The target is UPF0122 protein DCY75_04175 from Eubacteriales.

Target sequence: MVVCVKKKTLHLLGGAGMEKNIRLTLLYDQYSELLSEKKQRVFELYYHEDLSLAEISEPTKTTRQGVRDLLARTADELLRYEEALGLLEKSCIRQDSAAKIKEILQDNPSMLKKIEPLLNELI

Starting minibinder: MKEQLKKLKKFYKRHKKQMKAMDKIYDRILKEIEEVLSAENPPRYKEFKKKVKKYRKRGSKGRSKKLFKILEEEEKEEQ

Every structure and outcome here is a model's prediction, not a laboratory measurement.

What consequence does F to Y at binder position 11 have for binding? F11, in helix 1, nestles among target Y31, E33, L34, L85 and L87.

Result: Predicted binding becomes weaker, so F11 stays. The tyrosine cannot be placed with confidence. Its added hydroxyl may be costly to bury in this largely nonpolar patch.

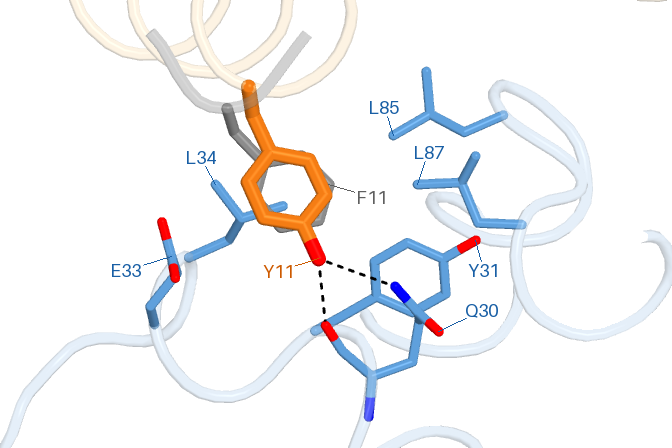
F to Y at position 11, with the old side chain gray, the new one orange and target residues, including Y31, L34, L85 and L87, blue. In every panel, a dashed line is a polar contact in that particular model; the description keeps to bonds found in a majority of the models.

Does the variant with E to I at position 77 hold the target more tightly? This helix 3 glutamate forms a salt bridge with target R80.

Result: Seemingly not; its modelled grip stays similar, and the glutamate remains. Isoleucine makes no lasting contact, suggesting that this bridge is dispensable.

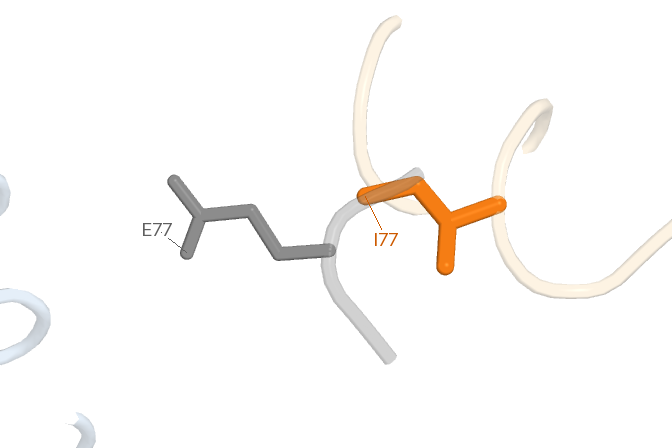
E to I at position 77, with the old binder overlaid on the new pose.

What is the expected effect of G to A at position 59 with S to T at position 60? Neither original residue, both in helix 2, touches the target steadily.

Result: Expected to enhance binding greatly, making this the best design so far. A59 meets target I93 and R94, T60 makes no steady contact, and binder I29 and V52 now reach target I101. Alanine may stiffen the helix and fill a gap, but neither substitution is tested alone.

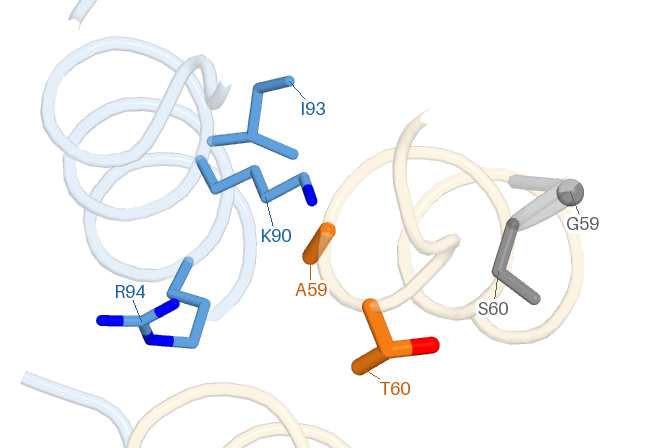
G to A at position 59 and S to T at position 60, overlaid on the new pose, with target K90, I93 and R94.

How does E to D at position 74 affect binding? In helix 3, E74 pairs with the positive charge of target R80.

Result: Predicted binding is essentially unchanged, and E74 stays. The shorter aspartate still bridges to R80, which probably explains the tolerance, although binder I29 loses contact with target I101.

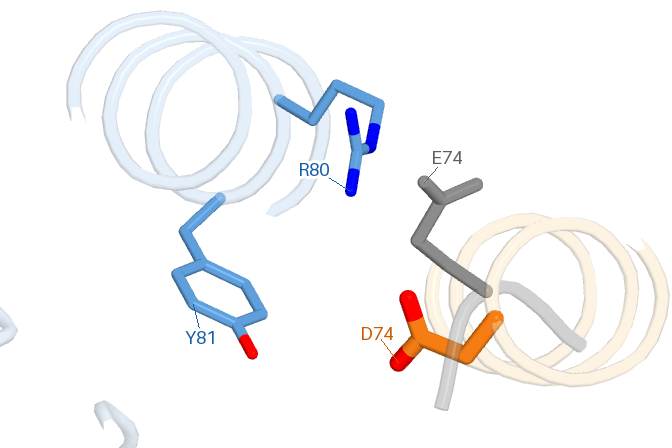
E to D at position 74, with target R80 and Y81.

Does F to I at position 48 tighten the binder's hold? The ring of F48, in helix 2, lies against target I101 and I104.

Result: Seemingly yes; the predicted grip tightens, and I48 is carried forward. It keeps only the I104 contact, while binder L37 gains target M111 and binder Y55 takes over from I29 against target I101. A smaller side chain may let the helices settle more favorably.

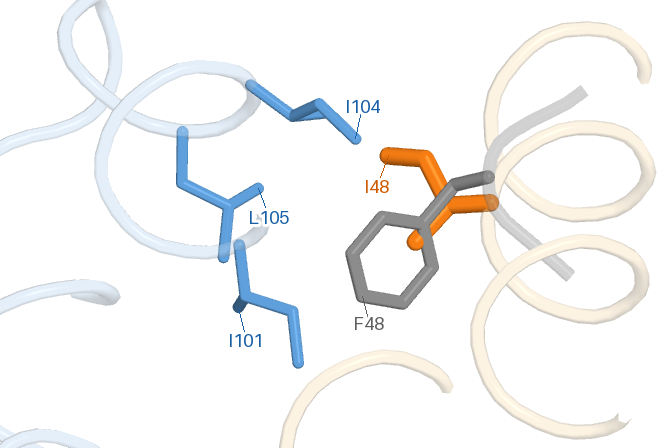
F to I at position 48, with target I101, I104 and L105.

In brief, what should I to L at position 48 do? The newly adopted isoleucine rests on target I104.

Result: Expected to have no appreciable effect, so I48 stays. Leucine touches the same residue, suggesting that either branching pattern suits this spot at this size.

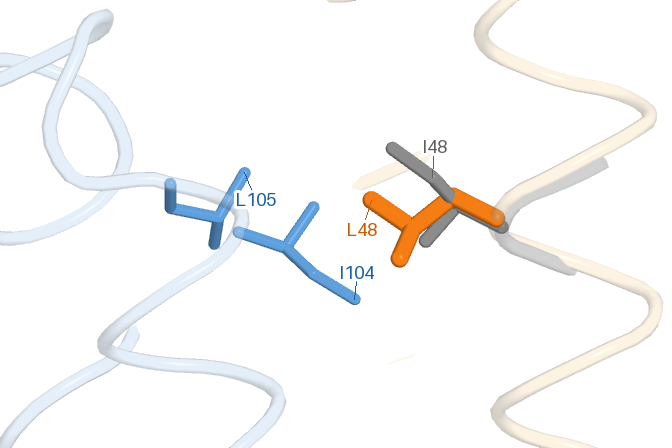
I to L at position 48, with target I104 and L105.

What consequence does R to Q at position 63 have? This loop arginine hydrogen bonds to the backbone of target E83, lies against A84 and L85, and forms a salt bridge with E89.

Result: Almost none for predicted binding; R63 is retained. Glutamine only grazes A84 and L85, and binder Y12 parts from target L85. The contacts do not explain why these losses cost so little.

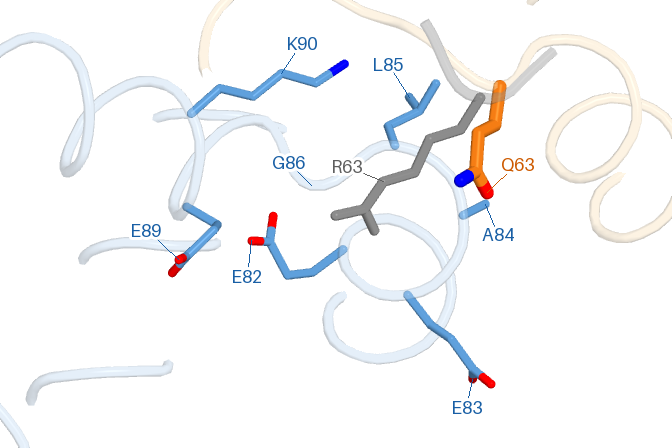
R to Q at position 63, with target E83, A84, L85 and E89.

Does a variant combining Q to K at position 4, S to D at position 64 and I to L at position 70 hold on more tightly? Q4 in helix 1 and S64 in helix 3 lack steady partners, while I70 in helix 3 touches target A84.

Result: Seemingly yes; its computed grip is firmer, and it becomes the best design so far. K4 forms a salt bridge with target E77, despite nearing the like charge of target K39. L70 touches target Y81 as well as A84, and D64 finds no partner. Binder Y26 also settles against target S97, and binder R63 hydrogen bonds to the A84 backbone. Both charge pairing and packing may help, but their shares cannot be separated.

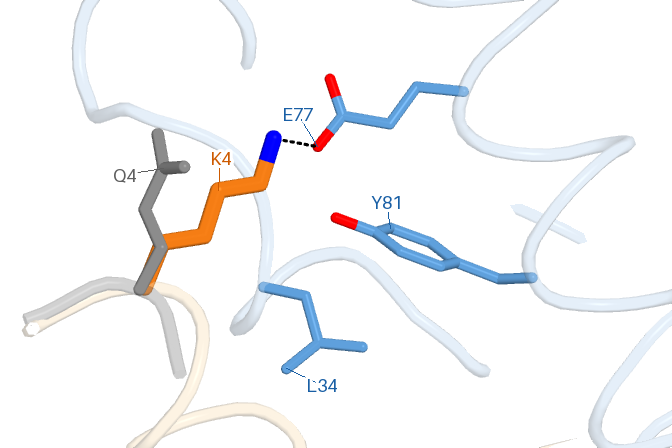
Q to K at position 4, with target L34, E77 and Y81.

What effect is expected from M to D at position 19? M19, in helix 1, only brushes target K90 and R94.

Result: Expected to enhance binding, and D19 is kept. It forms a salt bridge with K90, so a negative charge probably suits this basic patch better than a loosely placed nonpolar chain.

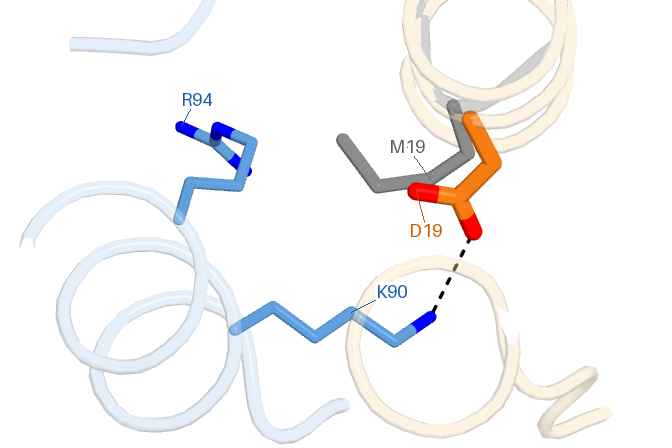
M to D at position 19, with target K90 and R94.

What happens with F to M at position 11, Y to F at position 26 and K to A at position 61? F11 sits among target Y31, E33, L34, L85 and L87. Y26, also in helix 1, touches target S97 and L122 and hydrogen bonds to S97. The backbone of loop residue K61 hydrogen bonds to target K90.

Result: Predicted binding weakens, and none is adopted. M11 loses L85 and F26 loses the hydrogen bond, while A61 preserves the backbone bond. Binder Y55 and A59 also separate from target D96 and I93, respectively. The missing ring or hydroxyl could be responsible, but neither is isolated.

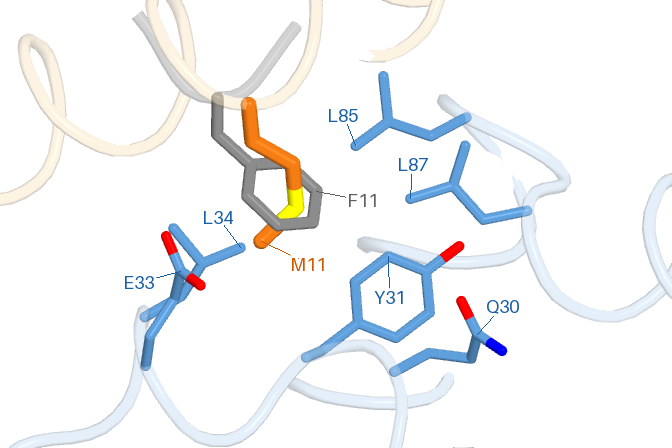
F to M at position 11, with target Y31, L34, L85 and L87.

Does D to L at position 19 give a tighter hold? D19 forms a salt bridge with target K90.

Result: Seemingly not; the modelled grip loosens, so D19 stays. Leucine leans on K90 but cannot pair with its charge. With methionine also trailing aspartate, charge appears to matter more here than nonpolar contact.

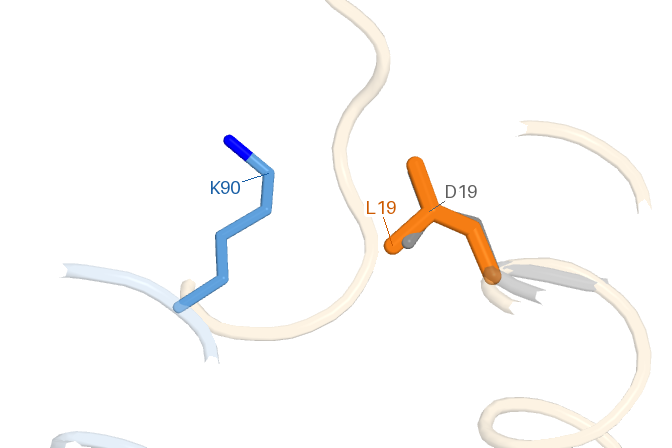
D to L at position 19, with target K90.

Briefly, what is expected of R to L at position 44? R44, in helix 2, hydrogen bonds to the backbone of target I104 and bridges to target D107.

Result: Expected to leave binding about the same; R44 remains. Leucine merely skims target I104 and L105, and binder I33 loses L105. However, binder I48 gains target I101 and L105, and binder K51 reaches I104, perhaps offsetting the lost polar bonds.

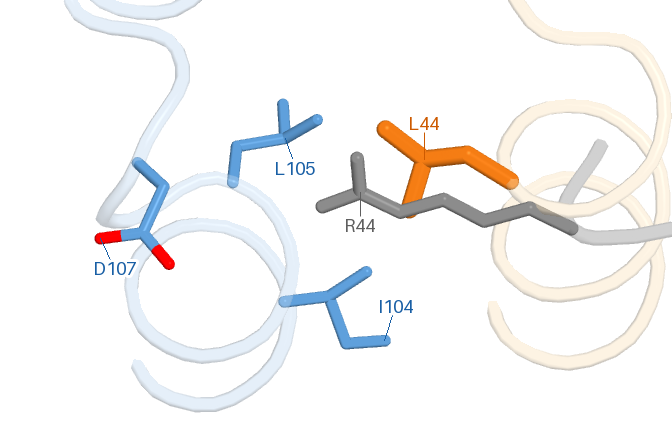
R to L at position 44, with target I104, L105 and D107.

What does L to I at position 8 mean for binding? L8, in helix 1, rests against target L34.

Result: Predicted binding hardly changes, and L8 is kept. Isoleucine makes only glancing contact with target L34 and Y81, so a snug fit here may be unnecessary.

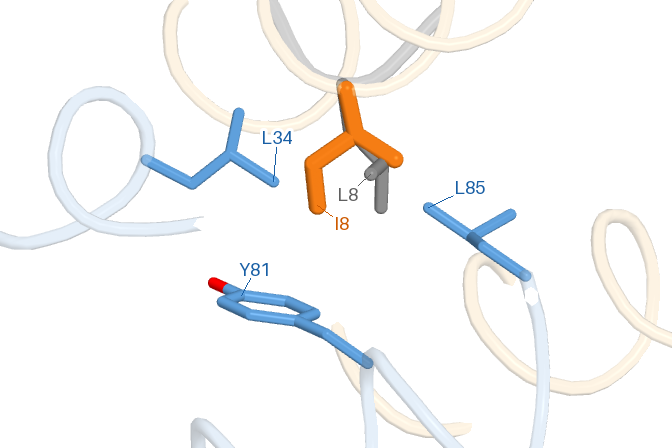
L to I at position 8, with target L34, Y81 and L85.

Does the variant with E to V at position 32 grip more firmly? E32, in helix 1, touches target I115.

Result: Seemingly not; its predicted grip is similar, so E32 stays. Valine meets target K114 and I115. Binder I29 and I33 also gain I115, but I33 loses target L105, and these shifts may balance out.

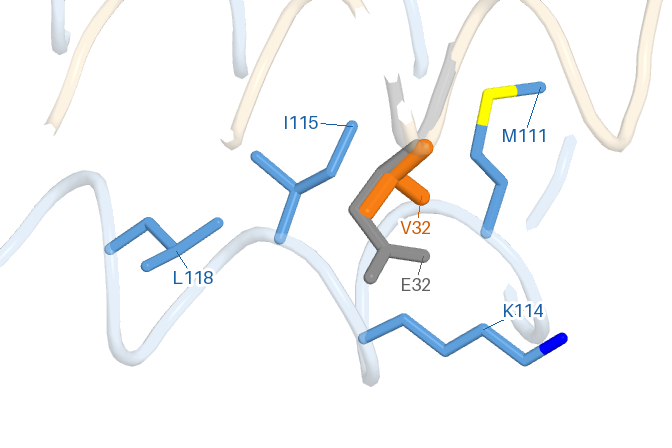
E to V at position 32, with target M111, K114, I115 and L118.

What is the expected effect of E to Y at position 74? The glutamate forms a salt bridge with target R80.

Result: Expected to make no real difference; E74 remains. Tyrosine lies against target R80 and Y81, and binder L8 gains Y81. Packing plausibly substitutes for the charge pair that both acidic residues provide.

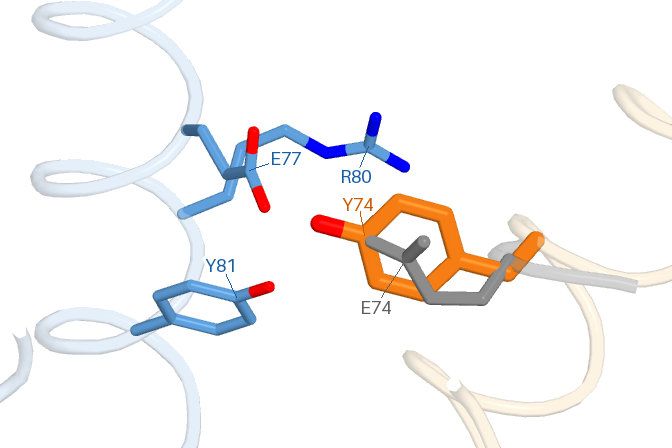
E to Y at position 74, with target E77, R80 and Y81.

What consequence does R to Y at position 14 have alongside K to E at position 51? R14, in helix 1, bridges to target E33, while K51, in helix 2, scarcely reaches target I104.

Result: Computed binding is much the same, and neither is carried forward. Y14 has no stable partner, and E51 only brushes target K100 and I104. The bridge may contribute little, though the substitutions could mask each other.

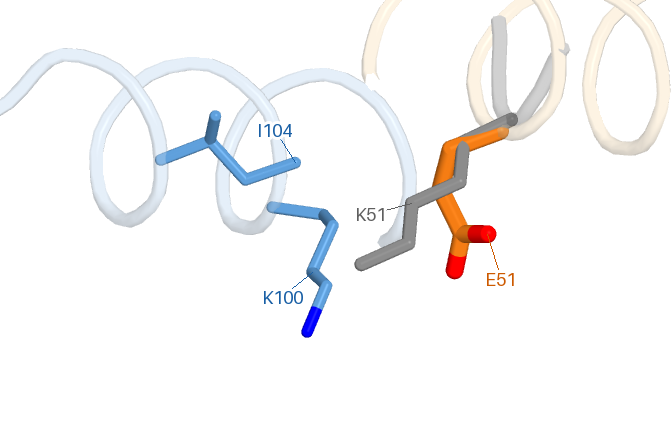
K to E at position 51, with target K100 and I104.

The best design overall carries K4, D19, I48, A59, T60, D64 and L70. It is predicted to bind far better than the start, with a confidently modelled interface.

Final sequence: MKEKLKKLKKFYKRHKKQDKAMDKIYDRILKEIEEVLSAENPPRYKEIKKKVKKYRKRATKGRDKKLFKLLEEEEKEEQ

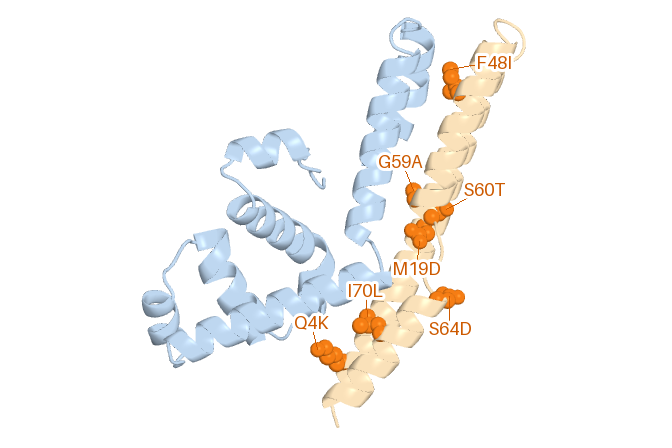
The final complex, with the target pale blue, the binder pale orange and side chains that differ from the start as orange spheres.

What does this target want from a binder? The predictions favor phenylalanine at position 11 in the patch around target L34, L85 and L87, and aspartate at 19 facing target K90. They disfavor tyrosine at 11 and methionine or leucine at 19. Binder M22, I25, I29, I33, V36 and L37 cover the nonpolar surface around target M111, L118 and L122, though none is varied. Replacing F11, Y26 and K61 together is unfavorable.

In helix 2, the predictions prefer isoleucine or leucine to phenylalanine at 48, beside target I104, and strongly favor A59, against target I93, together with T60. K4, D64 and L70 are favored as a group. The salt bridges from binder positions 14, 44, 63, 74 and 77 each appear replaceable, whereas the one from D19 is predicted to be worth keeping.